# Minibinder variants against a CENP-V/GFA domain-containing protein

A proline in a surface loop, flanked by a glycine and a histidine, marks the site addressed here on a CENP-V/GFA domain-containing protein from Alphaproteobacteria. The binder is a 65-residue miniprotein that faces this site with two helices. All structures and binding effects described here come from computation, and none has been measured.

Target sequence: MTLKGHCLCGAVAFELEGPHNWVGHCHCESCRRGAGAAMVTFVGHPDGQWRWTGQEPSVYESSPGNRRGFCAKCGASVFYASDRYPGETHFHAALLEDPGAVTPSEIYHGDERLAWMPEDYPGCGKV

Starting binder sequence: GSLEERERRLAEMFDEMIAEMRRMIREYAEENGLSEGEHLAMTFEATREMQAMYQMMLEMLRAAA

Co-folded model of the target and the binder:
Amino acid sequence: MTLKGHCLCGAVAFELEGPHNWVGHCHCESCRRGAGAAMVTFVGHPDGQWRWTGQEPSVYESSPGNRRGFCAKCGASVFYASDRYPGETHFHAALLEDPGAVTPSEIYHGDERLAWMPEDYPGCGKV
Amino acid sequence: GSLEERERRLAEMFDEMIAEMRRMIREYAEENGLSEGEHLAMTFEATREMQAMYQMMLEMLRAAA
């Protein structure tokens, strides 16, 4: 299975191959601020099974071992990676050309959920 | 089906298996009161092993082509 994704303007592009480690919704404040969004859906994918097919994103290092990739042309948030999750890169699932090809099944940091967001998500555990 | 179709079905099968395995580990951790660290370690190890199994089966599938 090969999934393709790109930023808003198309300059940053990527491909994911094989099974993902996970697909989930993250409510943590850092993800919300990084994307300017109420919640971020990620595909956690094993390194070595994905590649850049367009321009590589610019990188913001928020702290040692924590990186967020974005497109410097259009501003779209592309990935998050942390030394806490070695060998894994978290891609913004909404950037997939076919986001319906993945099925979220996990919730992260539900305790940081904004009150205006739903508490239950189809196929996921409770917050 | 074609080799491409078989590879796609293999990846989809492992996607489902990994998601189910992670759900089962989460349920086990809750039922047994595991610390967050114990839960994460178990999940990481199991996910890595499943990915390694996928790679082995993919290699065997491609070698038969």

Each variant is built on the best design so far and compared with it. Target residues are always labelled as such, and all others belong to the binder.

## 1. E7D/A11M/D15R

All three replacements lie in helix 1. E7 has no lasting target contact, A11 rests against target M1 and G18, and D15 touches target P19 and hydrogen-bonds to the backbone of target H20.

The variant outperforms the starting design in silico by a wide margin and is carried forward. M11 keeps alanine's contacts and also reaches target P19, while R15 lies against target P19 and H20 without the hydrogen bond. Extra nonpolar contact or removal of the aspartate's charge may help, but the effects cannot be separated.

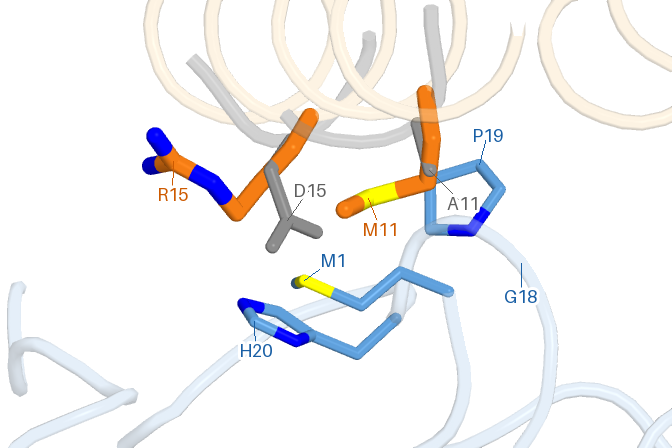
A11M and D15R beside target M1, G18, P19 and H20, with old side chains in gray, new ones in orange and target residues in blue. These views use one predicted model apiece and draw its polar contacts as dashes; only those that persist from model to model count as bonds in the text.

## 2. R15T

R15, which spans target P19 and H20, becomes a short, neutral threonine. This variant outperforms the best design so far in silico, and T15 is kept. It touches only target H20, so more contact is not the explanation. A compact polar side chain may simply be easier to accommodate than a long, charged one.

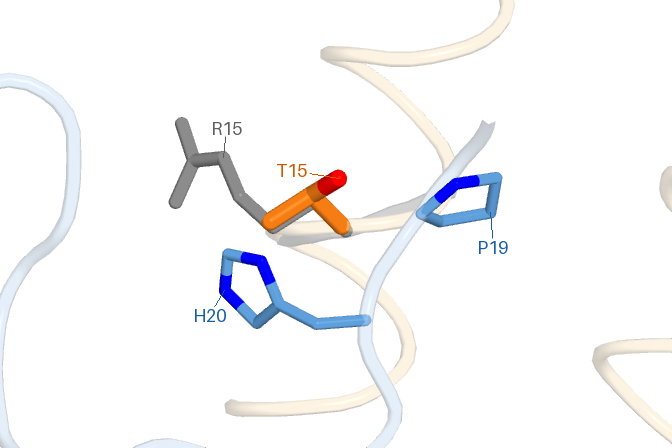
R15T next to target P19 and H20.

## 3. T15L/Y54V

T15 touches target H20, and Y54 in helix 2 covers target G18 and P19. In silico, the pair of replacements underperforms heavily and is dropped.

L15 reaches target P19 and H20, and F44 gains contact with target Y85, but V54 retains only target P19. Glycine leaves its backbone open to a flat aromatic ring, so losing that cover is a plausible cost. The leucine may also contribute.

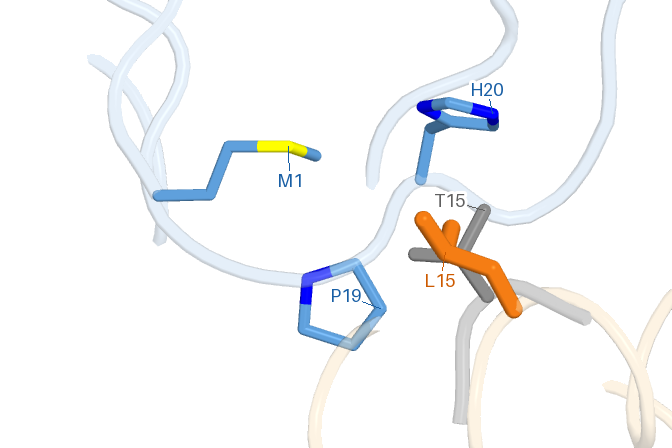
T15L with target M1, P19 and H20.

## 4. R9E

This replacement reverses the charge of R9, a helix 1 residue with no stable partner on the target. The variant performs about level with the best design so far in silico, and R9 stays. E9 finds no partner either, which probably explains the indifference.

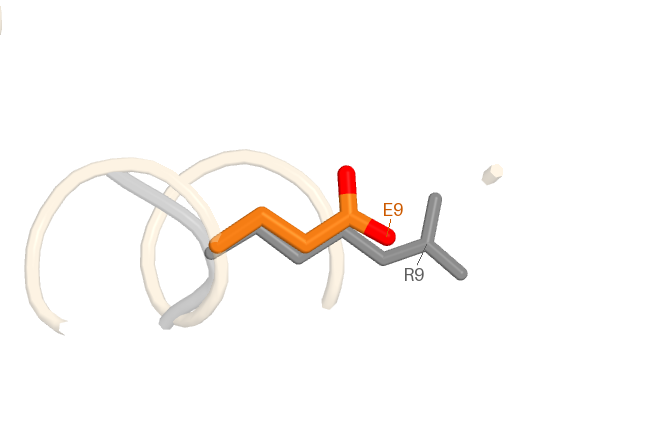
R9E, with no target residue near enough to show.

## 5. F14K/R22V

In helix 1, F14 sits against target P19. R22 lies on target W22, forms a salt bridge with target E106 and hydrogen-bonds to target Y108.

The variant greatly underperforms in silico and is set aside. No reliable bound arrangement emerges, so its contacts cannot be described. Lysine puts a charge where a ring met the proline, and valine cannot make arginine's polar interactions. Either could be responsible.

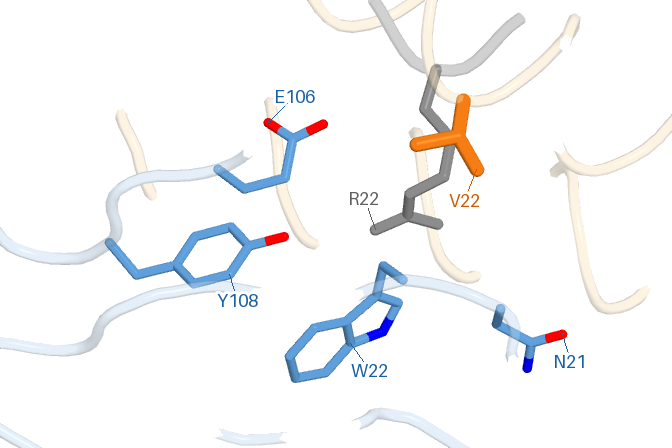
R22V with target N21, W22, E106 and Y108.

## 6. D7E/G37E

Neither D7 in helix 1 nor G37 in helix 2 makes a persistent target contact. With glutamate at both positions, the variant outperforms the best design so far in silico, and both replacements are retained.

The glutamates also lack lasting contacts, so the interface does not explain the gain. Glutamate favors helices more than aspartate or glycine does, and may steady the binder's own fold.

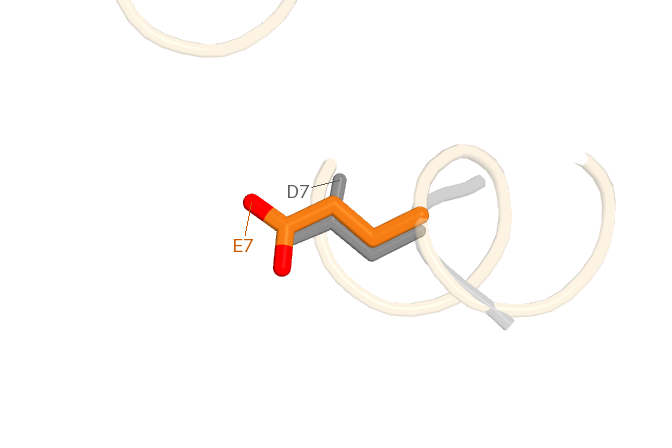
D7E, with no target residue close enough to draw.

## 7. R26D/Q51H

R26 in helix 1 forms a salt bridge with target E106 and touches the target's last residues, G125, K126 and V127. Q51 in helix 2 hydrogen-bonds to target N21 and the backbone of target P19, and leans on target P46.

The combination underperforms in silico and is not kept. D26 has no stable contact, and H51 retains glutamine's neighbors but loses the backbone bond. R22 also loses its bonds to target E106 and Y108, and H39 leaves target V127. Aspartate may repel target E106 and loosen this region, though the histidine could share the cost.

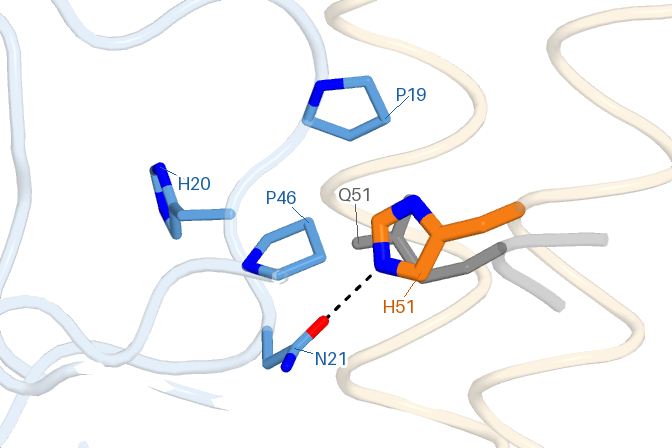
Q51H among target P19, H20, N21 and P46.

## 8. I18L/Q51F

I18 in helix 1 nestles against target P19 and N21, the same residues to which Q51 hydrogen-bonds. The variant underperforms by a large margin in silico and is discarded. The binder cannot be placed on the target with confidence. Phenylalanine is bulky and cannot supply glutamine's hydrogen bonds, a likely problem, although leucine's different branching may matter too.

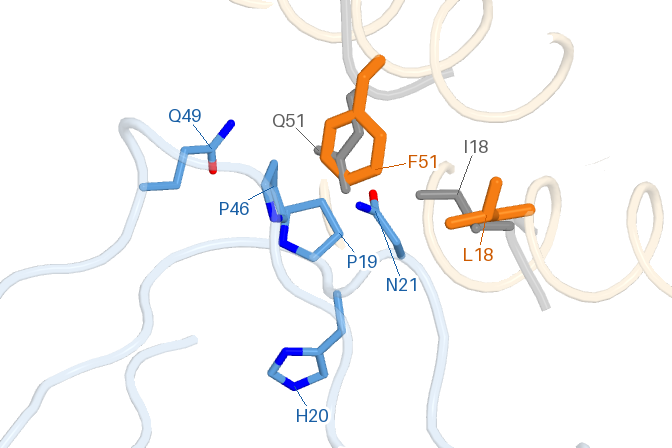
Q51F and I18L with target P19, H20, N21, P46 and Q49.

## 9. I18Y/T47S/Q55Y

I18 contacts target P19 and N21. In helix 2, T47 touches target N21 and Q55 hydrogen-bonds to target Q49.

In silico, this variant underperforms severely, and none of its replacements is kept. Its position on the target is uncertain. Two large rings may crowd the interface while serine removes a methyl group beside target N21, but there are no contacts to confirm this.

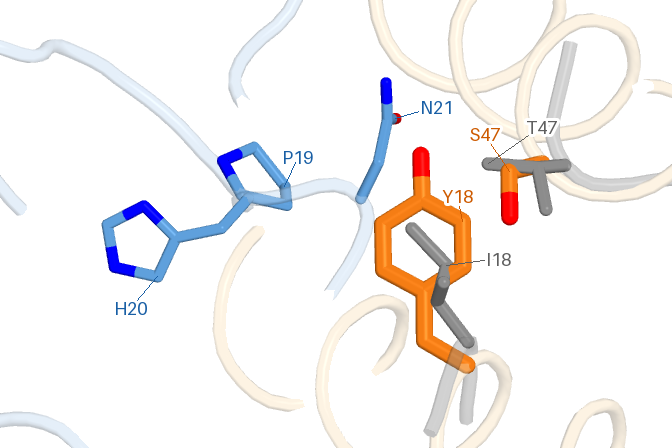
I18Y and T47S near target P19, H20 and N21.

## 10. R22E

The charge is reversed at R22, the partner of target W22, E106 and Y108. This single replacement strongly underperforms in silico, so arginine stays.

The binder adopts a different pose, in which E22 hydrogen-bonds to the backbone of target G110 and D111 and sits against the latter despite their like charges. The loss can be assigned to position 22. The likely reason is that the target's acidic and aromatic patch suits a long cation and repels a carboxylate.

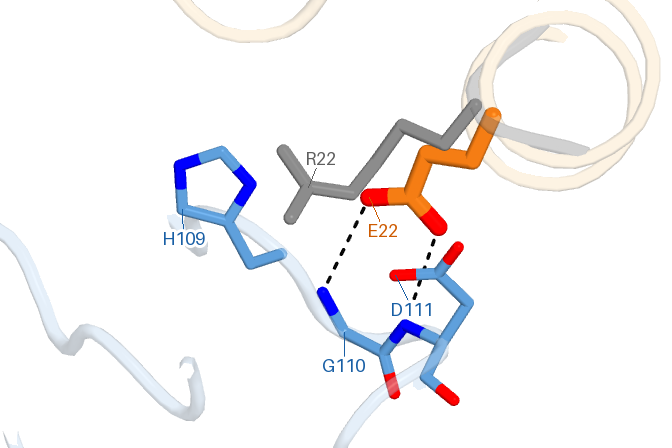
R22E with target H109, G110 and D111, the old binder overlaid on the new pose.

## 11. Q55N

Q55, hydrogen-bonded to target Q49, is shortened by one methylene group. Performance in silico is essentially unchanged, and Q55 remains. N55 makes the same bond, while R8 gains contact with target M1 and H39 loses target V127. Either amide seems long enough for this position.

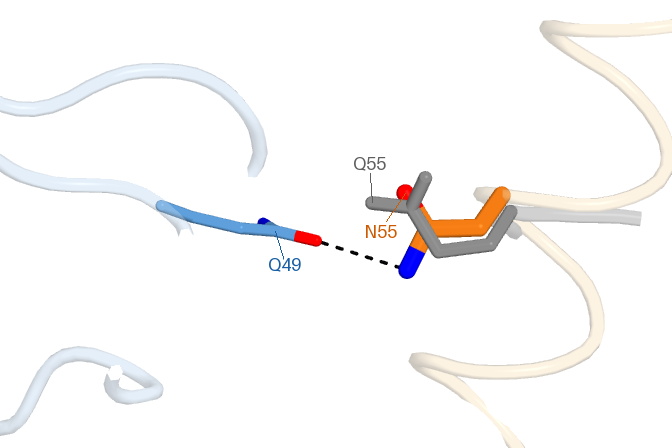
Q55N opposite target Q49.

## 12. M11A/F44Q

M11 touches target M1, G18 and P19, and F44 in helix 2 rests on target P86. The variant outperforms the best design so far in silico and takes its place.

A11 keeps target M1 and G18, and Q44 trades the ring's contact for a hydrogen bond to the backbone of target R84. That loop may prefer a polar partner, though neither replacement is tested alone. The return to alanine suggests that methionine is not essential to the gain in variant 1.

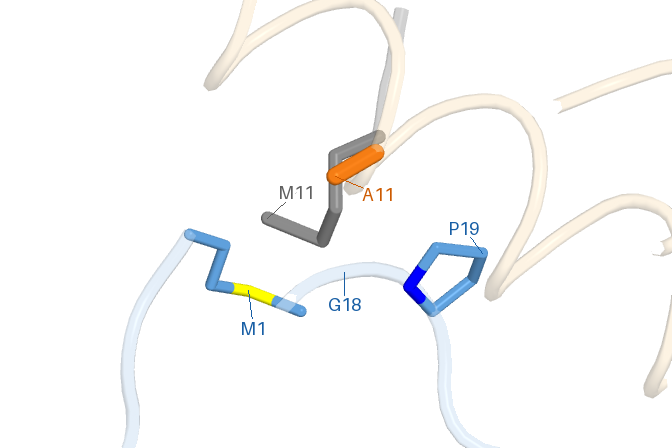
M11A beside target M1, G18 and P19.

## 13. Q44D/Q51L/Q55H

Three hydrogen-bonding glutamines in helix 2 change. Q44 bonds to the backbone of target R84, Q51 to target P19 and N21, and Q55 to target Q49.

Together the replacements underperform sharply in silico, and the glutamines stay. H55 still bonds to target Q49, but D44 has no lasting contact and L51 touches only target P46. L40 also loses target R84, and H39 loses target V127. The missing hydrogen bonds at positions 44 and 51 are the most plausible cause.

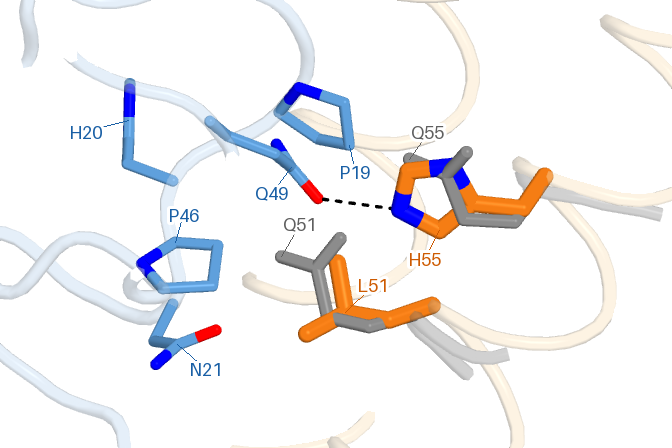
Q51L and Q55H with target P19, H20, N21, P46 and Q49.

## 14. T15F/Q51R

Larger side chains replace T15, next to target H20, and Q51, among target P19, N21 and P46. The result far underperforms the best design so far in silico and is not retained.

Both new residues keep the old contacts, including the hydrogen bonds at position 51, so their own contacts do not explain the loss. Elsewhere, A11 shifts from target G18 to P19, T47 leaves target N21 and H39 leaves target V127. The added bulk may be disturbing how the helices sit.

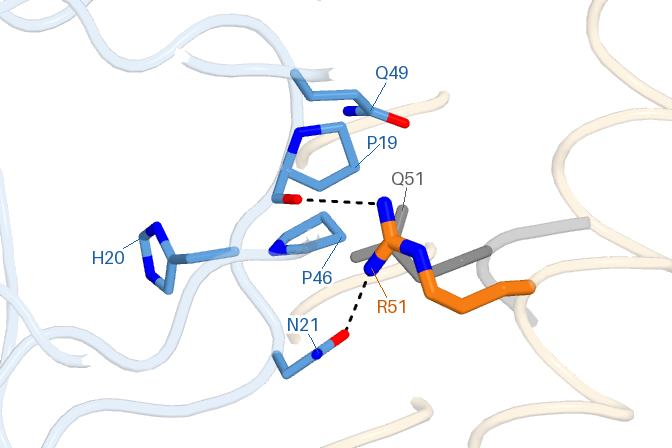
Q51R with target P19, H20, N21, P46 and Q49.

## 15. R26H/L40Q/Y54V

R26 pairs with target E106 and touches target G125 and K126. In helix 2, L40 lies against target R84 and Y85, and Y54 covers target G18 and P19.

This variant underperforms in silico and is dropped. H26 hydrogen-bonds to the backbone of target K126, and Q40 bonds to target R84. However, the salt bridge from position 26 disappears, R22 loses its bond to target Y108, and V54 again misses target G18. The new hydrogen bonds apparently do not offset these losses.

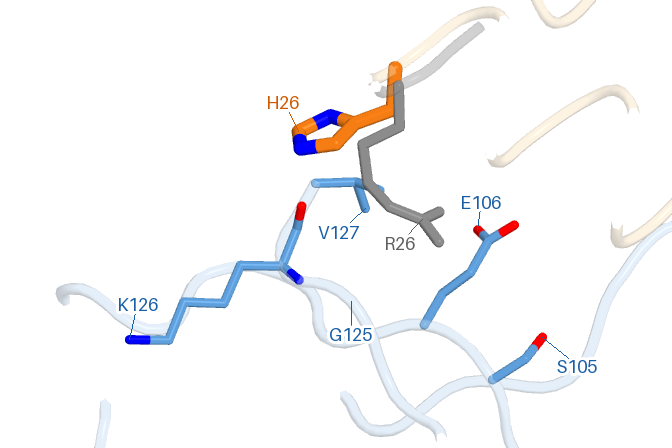
R26H near target S105, E106, G125, K126 and V127.

## 16. I18S/L40D

Two hydrophobic residues become small and polar: I18, against target P19 and N21, and L40, against target R84 and Y85. In silico the variant underperforms, leaving the best design so far unchanged.

S18 only grazes target H20 and N21, and D40 scarcely reaches target Y85. R22 loses its salt bridge and hydrogen bond, and Y54 loses target G18. One or both hydrophobic side chains probably help hold those other contacts in place.

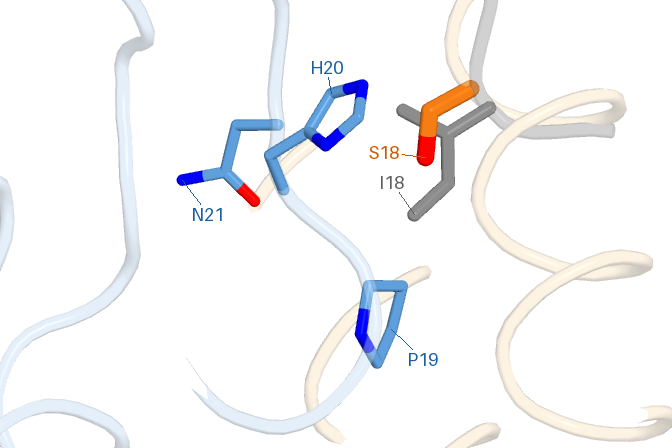
I18S beside target P19, H20 and N21.

## 17. R22K/H39R/L40Q

R22 engages target W22, E106 and Y108. In helix 2, H39 touches target V127 and L40 meets target R84 and Y85.

The variant underperforms by a wide margin in silico and is set aside. K22 only hydrogen-bonds to the backbone of target N21, R39 takes up a salt bridge with target E106, and Q40 just brushes target Y108. T15, I18 and R26 also lose contact with parts of the site. Positive charge alone may not substitute for arginine's flat guanidinium group, although the other replacements cloud that reading.

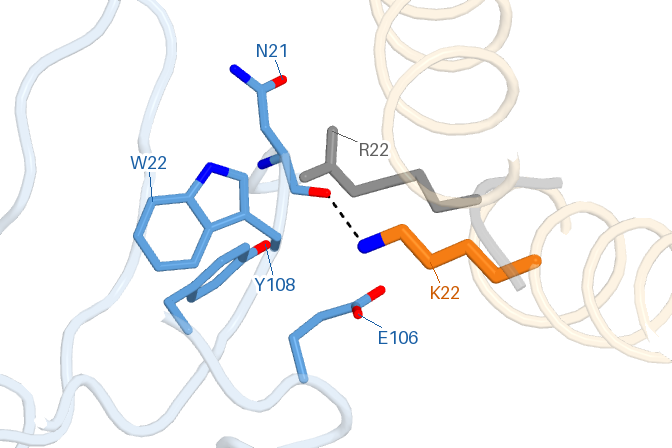
R22K with target N21, W22, E106 and Y108.

## 18. I18V/R22V/T47W

I18 touches target P19 and N21, R22 meets target W22, E106 and Y108, and T47 sits beside target N21. In silico, the three replacements greatly underperform and are not kept.

The binder settles in another pose, with V18 on target G87, V22 on target P46 and Q49, and W47 across target N21, W22, Y85 and E88. Removing the arginine while adding a large ring plausibly drives the rearrangement.

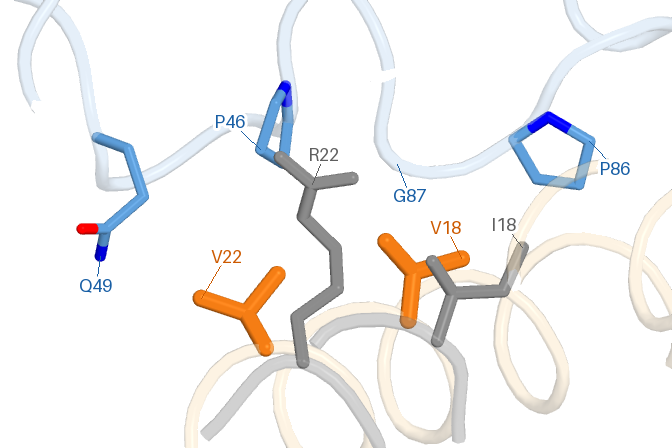
R22V and I18V with target P46, Q49, P86 and G87, the old binder overlaid on the new pose.

## The best design and what the target favors

Variant 12 is the best design overall. It far outperforms the starting design in silico, and its interface is predicted with confidence. Positions 7 and 11 have returned to their starting residues, leaving D15T/G37E/F44Q as the net change.

Final binder sequence: GSLEERERRLAEMFTEMIAEMRRMIREYAEENGLSEEEHLAMTQEATREMQAMYQMMLEMLRAAA

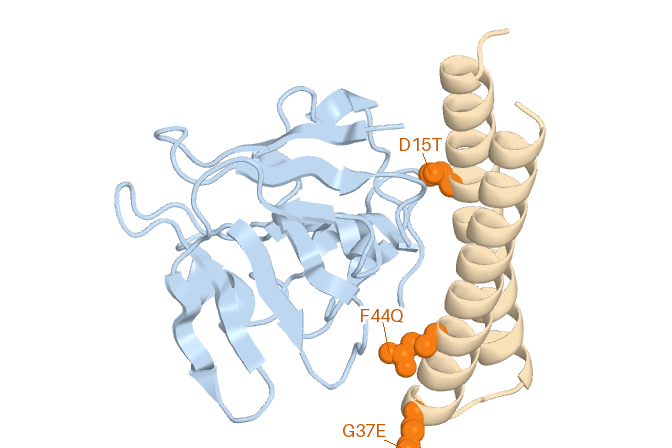
The whole final complex, with the target in pale blue, the binder in pale orange and side chains that differ from the start as orange spheres.

The predictions favor arginine at position 22, facing target W22, E106 and Y108. Every variant that replaces it underperforms heavily, although only the charge reversal is tested alone. R26 appears to support it through another salt bridge to target E106.

Around target G18, P19 and N21, the favored design combines the nonpolar surfaces of F14, I18 and Y54 with a modestly sized T47 and the hydrogen bonds of Q51. The evidence for these positions comes from combined replacements, so their individual weights are uncertain. Threonine is preferred to arginine at position 15, and either glutamine or asparagine serves at position 55. At target R84 and Y85, the predictions favor a hydrophobic L40 alongside a hydrogen-bonding Q44. Away from the interface, helix-forming residues such as E37 may help.

The predictions argue against acidic residues facing target E106, against giving up glutamine at position 51, and against combinations that strip nonpolar cover from the target's P19 loop or crowd it with bulky side chains at positions 18 and 51.